The target is the MPN domain of UPF0758 protein llmg_1515 from Lactococcus lactis subsp. cremoris.

Target sequence: QVLSSKEYGMSLAFEMQNFEQEHLTATYLDGQNQIIEKKTIFIGAFNHATASPREILYHAVKNLSVGLLVAHNHPSGNLQPSQADKIFTKKIKNACDNIGINFIDHIIVGAGNYYSFRERDSN

Starting minibinder sequence: NAYIRRRLRQAQAILARAEEGYEQHTEERRRLGGRAGADLIRWIEDLAFLMPRLRRRIARLRRML

Predicted complex (target, then binder):
């Protein structure tokens, strides 16, 4: 169950701490915020401009999830979102809003810590 | 069979929103013509990709009732 960006973000930071490349993952949630499925969407030199909502939402359709959280690691440890990260976040949030899937958060992890778009947007 | 009915309701709601969005965005694309941006065109294509798959999931759920 995903209850907070802090708790889940720290869990992801631990899981991804040894990754030498960027991994973009999607966590698919039911109406009780239980994880239905966690998928690795892309591995490698991540170009957020080429990441398509189609692939991410395809899995949501397959497992009939109603909540979505995306996450990726920065091997450098720098948690600051890039411009591409910000553009991708807006794009996926808008896509979710258009079809009624609850976009929970975009979490960036690195150096044993996390950054949450939701936490920064709410204050 | 409350679980299946809940999943069906959720899937139907997503499809309805996708169909509404497809209609609205397709009309906007027509209005803009050559001025339509790449993001709008790609989203229309994404909806066209997702809707048949969602219909198949809905059909499967209905057969389980």

All structures and outcomes described here are computational predictions, and none has been checked by experiment.

With p.Phe49Gln, in its second helix, the design was expected to be a much weaker binder than the starting one. Phe49 had rested against the target's Arg54 and Tyr58, whereas the glutamine variant could not be docked reliably. A polar amide is probably a poor substitute for a hydrophobic side chain on that surface.

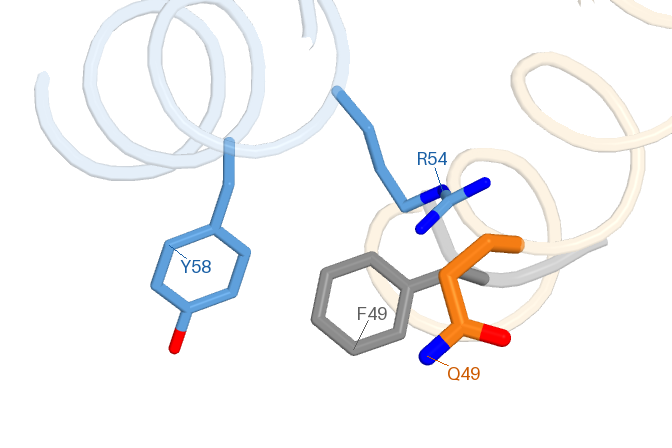
The p.Phe49Gln change beside target Arg54 and Tyr58, with the old side chain in gray, the new one in orange and target residues in blue. Here and below, any dashes link polar atoms that lie close in one sampled model; the text follows the consensus of the predictions, so the two can differ.

The p.Phe49Glu variant was also expected to bind far more weakly than the starting design, and its position on the target was again uncertain. Glutamate could in principle pair with the target's Arg54, but that possibility apparently did not make up for the lost nonpolar contact.

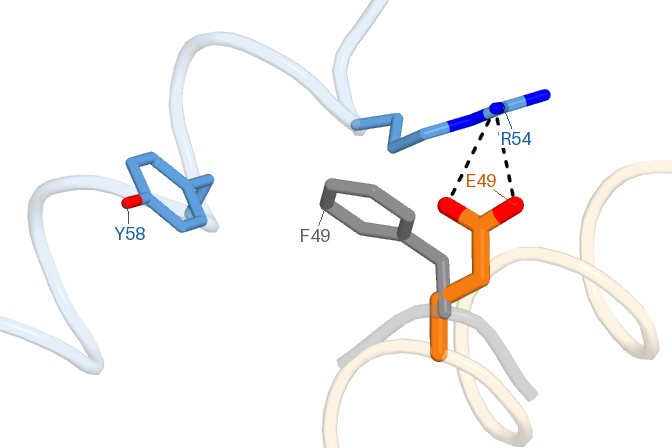
The p.Phe49Glu change with target Arg54 and Tyr58.

Together, p.Ala13Lys, p.Arg17Lys and p.Gly21Ser in the first helix gave an expected stronger binder, which became the running best. Position 13 made no lasting target contact before or after. Lys17 kept the arginine's packing against target Ile99 but not its hydrogen bond to the Asp97 backbone. Ser21 grazed target Asn98, while binder His25 lost its hydrogen bond to that residue. These contacts do not explain the gain, and no single change can be credited.

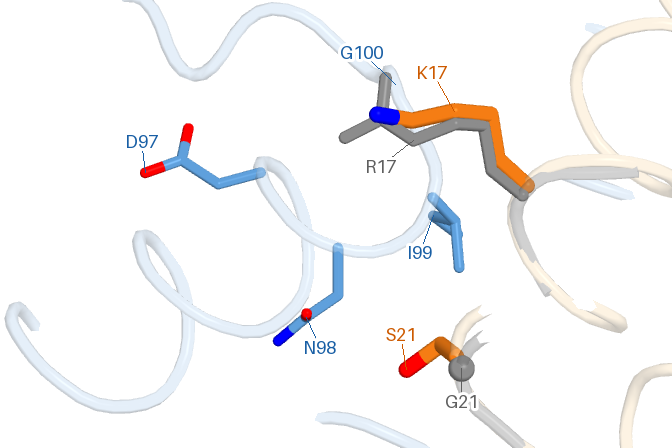
The p.Arg17Lys and p.Gly21Ser changes with target Asp97, Asn98, Ile99 and Gly100.

The p.Arg57Trp change, in the second helix, was expected to make a far weaker binder than the running best. Arg57 had hydrogen-bonded to the backbone of target Lys62 and packed against Leu64. Tryptophan gave up both interactions and lay against Tyr58, Val61 and Lys62 instead. Elsewhere, binder Asp46 replaced Arg42 as the hydrogen-bond partner of target Ser52. The rigid indole may have been too bulky to settle beside Leu64.

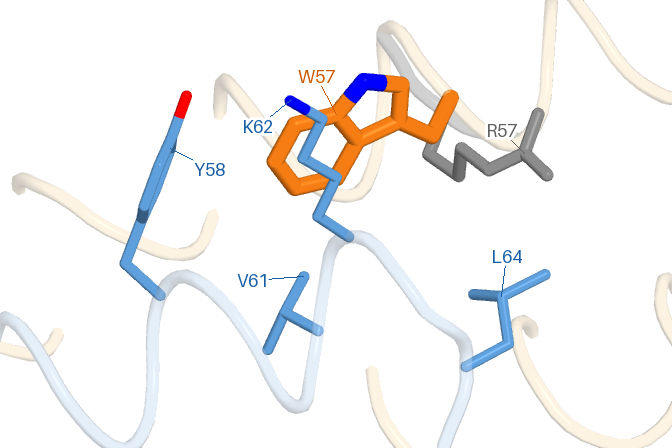
The p.Arg57Trp change with target Tyr58, Val61, Lys62 and Leu64.

A much weaker binder was likewise expected from combining p.Arg7Pro, p.Ser21Phe and p.Arg57Ile. Binder Arg7 had packed against target Leu64 and hydrogen-bonded to the backbone of Asn63 and Leu64, but proline only brushed Leu64. Phe21 packed against target Asn98, and Ile57 against Val61 and Leu64, while binder Leu61 lost its contact with Leu64. Proline lacks the backbone NH that a helix uses and could have disturbed the first helix, though this variant alone could not assign the blame.

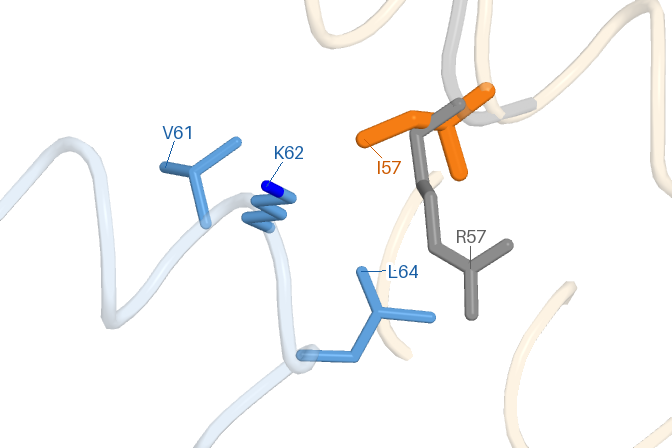
The p.Arg57Ile change with target Val61, Lys62 and Leu64.

For p.Leu47Glu, in the second helix, expected binding was about level with the running best, and the change was not kept. Leucine had only skimmed target Ile99, and glutamate only skimmed Asn98. Binder Ala18, Ser21 and His25 gained contacts with those same target residues, while binder Trp43 left target Leu57 and Arg42 lost its hydrogen bond to Ser52. Position 47 seemed peripheral enough to tolerate a charge.

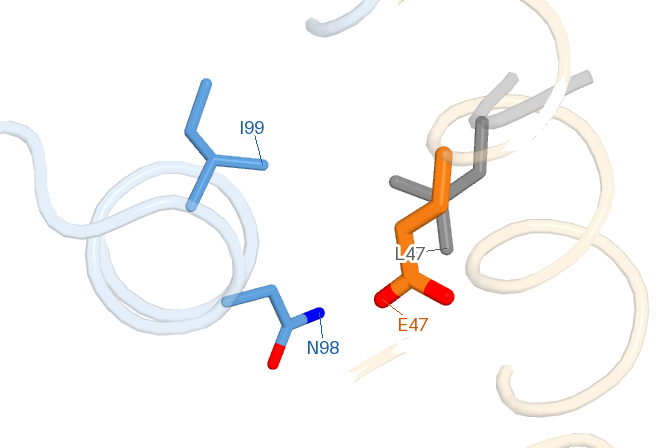
The p.Leu47Glu change with target Asn98 and Ile99.

The p.Arg57Tyr variant was expected to be a much weaker binder than the running best. Tyrosine packed against target Val61 and Lys62 but kept neither the arginine's backbone hydrogen bond nor its contact with Leu64. Binder Leu50 gained contact with target Val61, and Ile14 came away from Ile99. Both aromatic replacements had thus missed Leu64, suggesting that a broad ring was the wrong shape here.

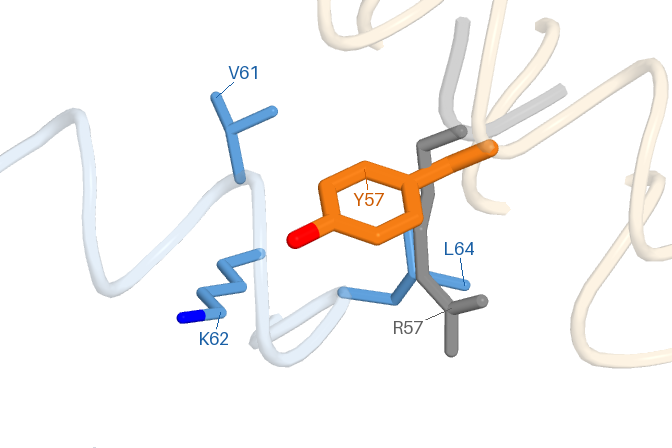
The p.Arg57Tyr change with target Val61, Lys62 and Leu64.

Introducing p.Ala11Leu into the first helix gave an expected weaker binder. Leucine turned the alanine's slight touch on target Leu64 into real packing. However, binder Leu61 lost its own contact with Leu64, and Arg7 lost its hydrogen bond to the Asn63 backbone. The branched side chain may have displaced its neighbors around this loop residue, costing more than it added.

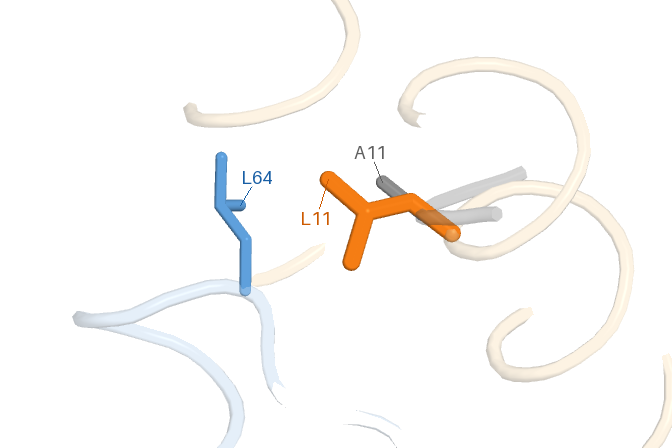
The p.Ala11Leu change with target Leu64.

With p.Arg7Ala, the design was again expected to bind more weakly than the running best. Alanine hardly reached target Leu64 and could not reproduce the arginine's hydrogen bonds to the backbone of Asn63 and Leu64. Binder Arg42 also lost its hydrogen bond to target Ser52. The result suggested that position 7 needed a side chain long enough to lie against the loop.

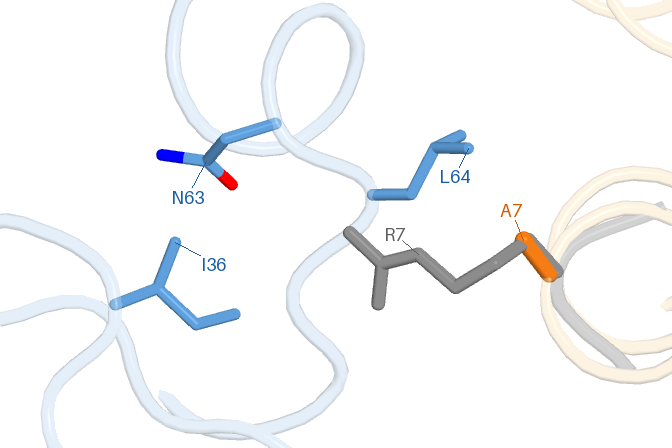
The p.Arg7Ala change with target Ile36, Asn63 and Leu64.

When p.Phe49Gln was tried on the running best, it was once more expected to give a far weaker binder. This time the complex could be modelled: glutamine packed against target Tyr58 and hydrogen-bonded to it, but left Arg54. Binder Gln10 gained contacts with target Leu64 and Ser65, while Arg7 lost its hydrogen bond to Leu64 and Leu61 its packing there. A new hydrogen bond apparently could not replace hydrophobic cover over the arginine's side chain.

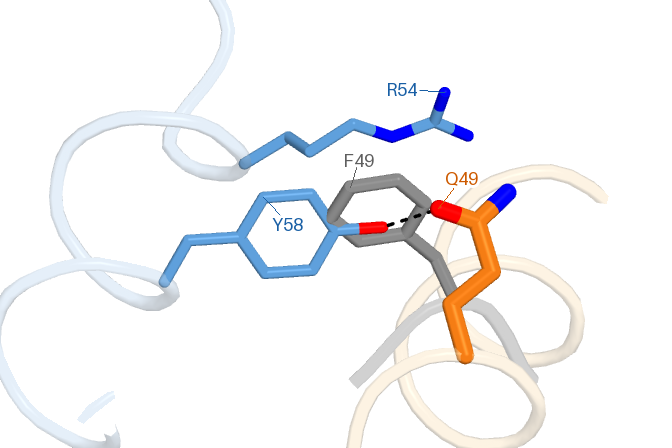
The p.Phe49Gln change with target Arg54 and Tyr58.

The combination of p.Asp46Thr, p.Leu54Lys and p.Leu61Lys, all in the second helix, was expected to be a much weaker binder. Asp46 had formed a salt bridge with target Arg54, and the two leucines had packed against target Val61 and Leu64, respectively. No dependable binding arrangement emerged for the variant. Putting charges against nonpolar residues was a plausible cause, but it could not be separated from the loss of the acid.

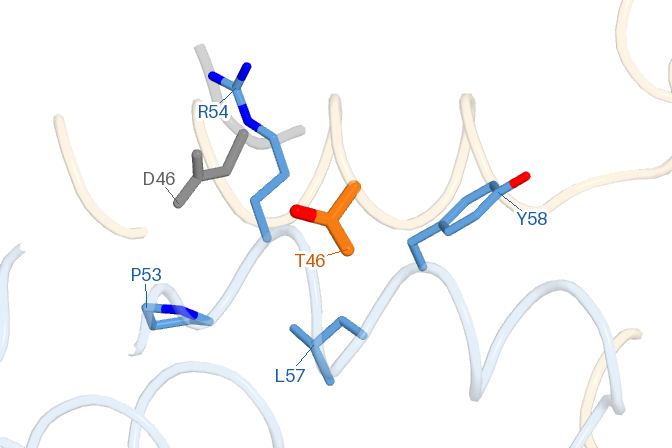
The p.Asp46Thr change, overlaid on the earlier design's pose, with target Pro53, Arg54, Leu57 and Tyr58.

On its own, p.Leu50Lys was expected to weaken binding sharply. Binder Leu50 had sat against target Leu57 and Tyr58, in the middle of the contact between the second helix and the target. The lysine variant could not be placed with confidence. Burying a charged amine on this hydrophobic patch, near the positive target Arg54, was probably too costly.

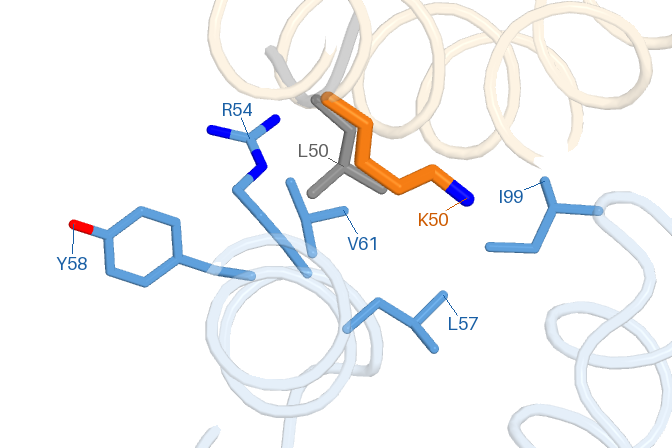
The p.Leu50Lys change, overlaid on the earlier design's pose, with target Arg54, Leu57, Tyr58, Val61 and Ile99.

The single change p.Arg57Ile was expected to make a stronger binder, and it joined the running best. Isoleucine gave up the hydrogen bond to the target's Lys62 backbone but packed against both Val61 and Leu64. Binder Gln10 moved from target Val66 to Leu64 and hydrogen-bonded to the Ser65 backbone, while Arg7 lost its backbone hydrogen bonds. A compact aliphatic side chain seemed to fit here, and the value of Arg7 may have lain mainly in its packing. The result also pointed to p.Arg7Pro, p.Ser21Phe or both as the problem in the earlier combination.

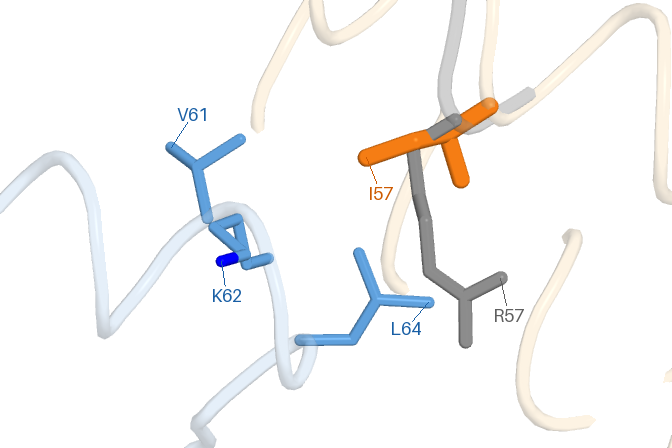
The p.Arg57Ile change with target Val61, Lys62 and Leu64.

Against this new running best, a variant carrying p.Glu45Asp, p.Phe49Leu and p.Ile57Val was expected to be a far weaker binder. Either acid at position 45 made only marginal contact with target Arg54. Leu49 kept the packing on Arg54 but lost Tyr58, and Val57 kept Leu64 but lost Val61, although binder Leu50 picked up Val61. Shrinking two hydrophobic side chains at once may have loosened the interface, but the individual contributions were unresolved.

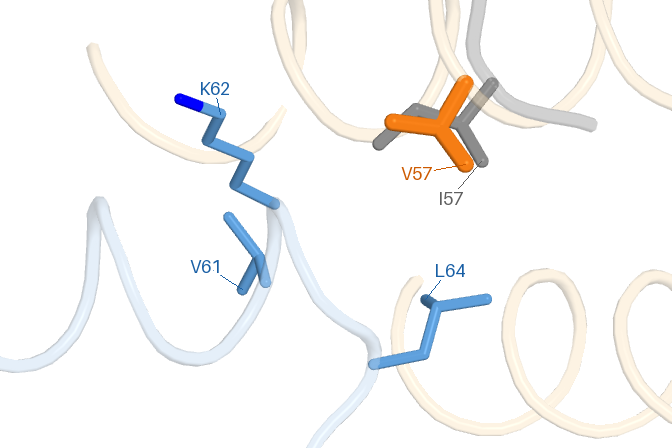
The p.Ile57Val change with target Val61, Lys62 and Leu64.

The p.Phe49Ile variant was expected to bind about as well as the running best and was not adopted. Isoleucine stayed against target Arg54 without reaching Tyr58. Binder Leu50 shifted from target Leu57 and Tyr58 to Val61, and Ile14 lost contact with Ile99. Set beside the glutamine and glutamate results, this suggested that hydrophobic character mattered more at position 49 than an aromatic ring did.

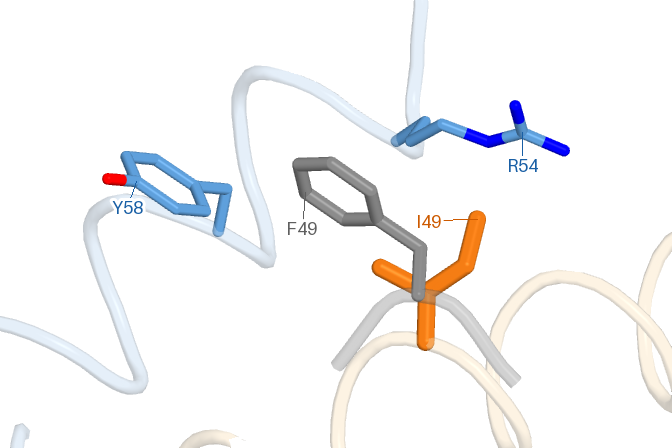
The p.Phe49Ile change with target Arg54 and Tyr58.

No appreciable difference in binding was expected from p.Ala11Arg, so alanine stayed. Ala11 packed against target Leu64 in the running best, and arginine did the same while adding hydrogen bonds to the backbone of Ala60, Leu64 and Ser65. Binder Leu61 regained Leu64, but Gln10 traded Leu64 and Ser65 for Val66, and Ile57 came off target Val61. The flexible arginine seemed easier to accommodate than leucine had been, though its gains may have been cancelled by those losses.

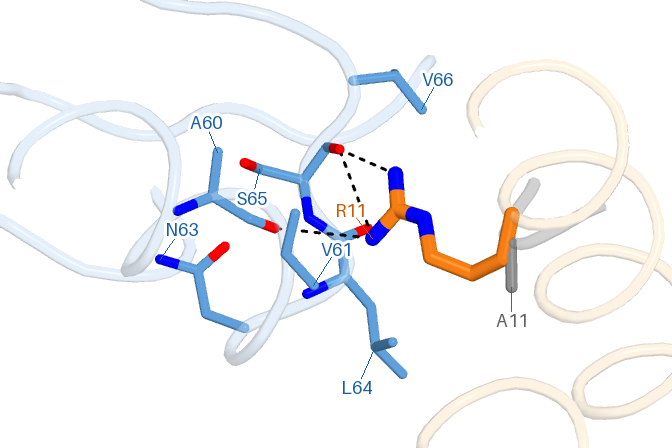
The p.Ala11Arg change with target Ala60, Val61, Asn63, Leu64, Ser65 and Val66.

Making p.Ala11Gly, p.Asp46Leu and p.Phe49Met together also left expected binding roughly unchanged, and the running best stood. Glycine kept only a faint contact with target Leu64. Leu46 and Met49 both packed against target Arg54, but the salt bridge and the contact from position 49 to Tyr58 were gone. Binder Arg53 gained a hydrogen bond to Tyr58, while Leu50 exchanged Tyr58 for Val61. The salt bridge was therefore dispensable in this combination, perhaps because nonpolar packing on the arginine compensated.

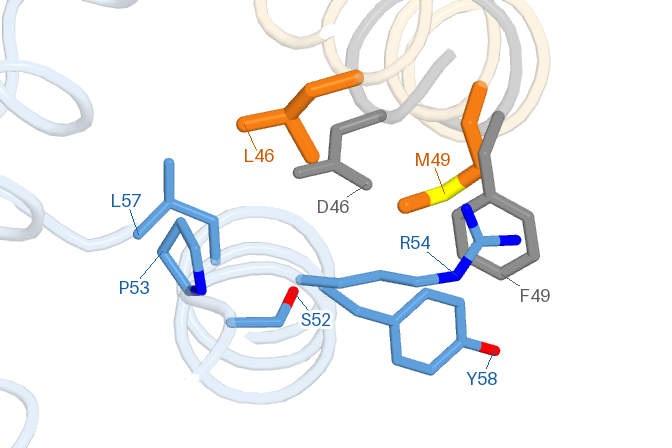
The p.Asp46Leu and p.Phe49Met changes with target Ser52, Pro53, Arg54, Leu57 and Tyr58.

A much weaker binder was expected when p.Ala11Ile, p.Lys13Asn and p.Asp46Glu were combined. Ala11 had packed against target Leu64 and Asp46 had paired with Arg54, while Lys13 had no consistent partner. The variant's placement was too uncertain for contacts to explain the drop. Crowding by isoleucine, asparagine's low helix propensity and the longer reach of glutamate were all possible causes.

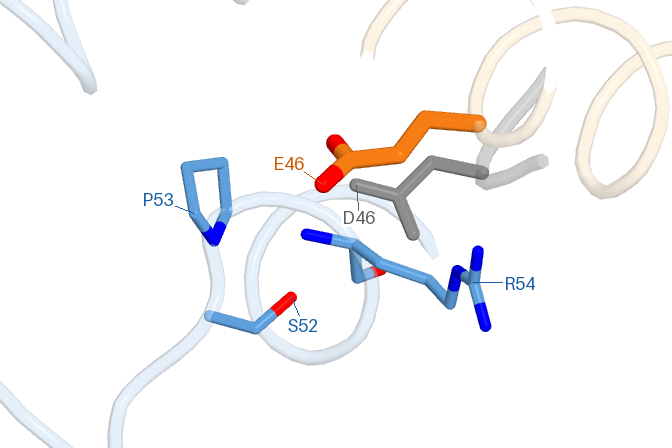
The p.Asp46Glu change with target Ser52, Pro53 and Arg54.

The charge reversal p.Arg42Glu, in the second helix, was expected to give a stronger binder and was carried forward. Arg42 had only glancing contact with target Ser52 in the running best, and in earlier models it had sat close to the like-charged Arg54. Glutamate instead formed a salt bridge with target Lys91. An acid probably suited this positively charged edge of the site better than a base did.

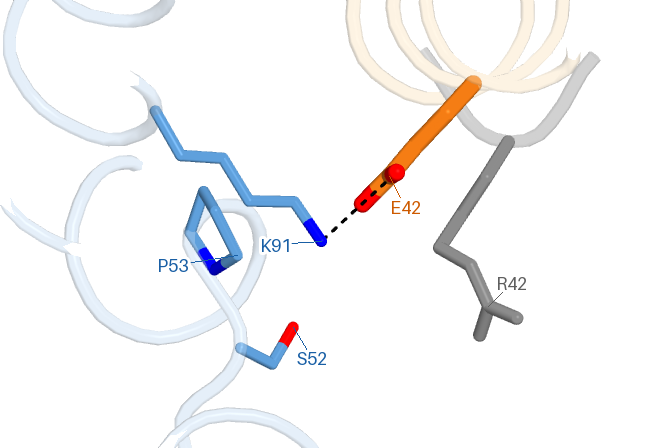
The p.Arg42Glu change with target Ser52, Pro53 and Lys91.

That variant was the best design overall, carrying p.Ala13Lys, p.Arg17Lys, p.Gly21Ser, p.Arg42Glu and p.Arg57Ile. It was expected to be a much stronger binder than the starting design, and its interface was modelled with confidence.

Final sequence: NAYIRRRLRQAQKILAKAEESYEQHTEERRRLGGRAGADLIEWIEDLAFLMPRLRRIIARLRRML

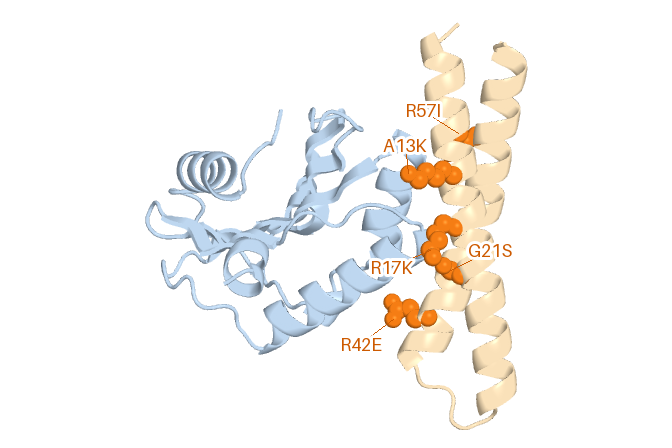
The whole final complex, with the target in pale blue, the binder in pale orange and the side chains that differ from the start as orange spheres.

The predictions favored a hydrophobic stripe along the binder's second helix, running across the target's Arg54, Leu57, Tyr58, Val61 and Leu64. Position 49 called for a sizeable nonpolar side chain, with phenylalanine and isoleucine performing alike. Leucine at 50 covered target Leu57 and Tyr58, leucine at 54 met Val61, and isoleucine at 57 spanned Val61 and Leu64. Acids suited the basic edge of the site: binder Glu42 paired with target Lys91, and Asp46 with Arg54, although the latter bridge could be lost in one combination without predicted cost.

On the first helix, the predictions favored a long side chain at position 7 against target Leu64, and nothing tried at 11 improved on alanine. Binder Gln10 and Ile14 completed the cover of Leu64, while Ile14, Lys17, Ser21 and His25 lined the target's Asn98 to Gly100 stretch, though their separate contributions were not established. The changes to avoid were glutamine or glutamate at 49, lysine at 50, large aromatic rings at 57, leucine at 11 and truncation at 7. Extra hydrogen bonds alone did not raise predicted affinity, and the clearest single gains came from better-fitting hydrophobic packing and a complementary charge.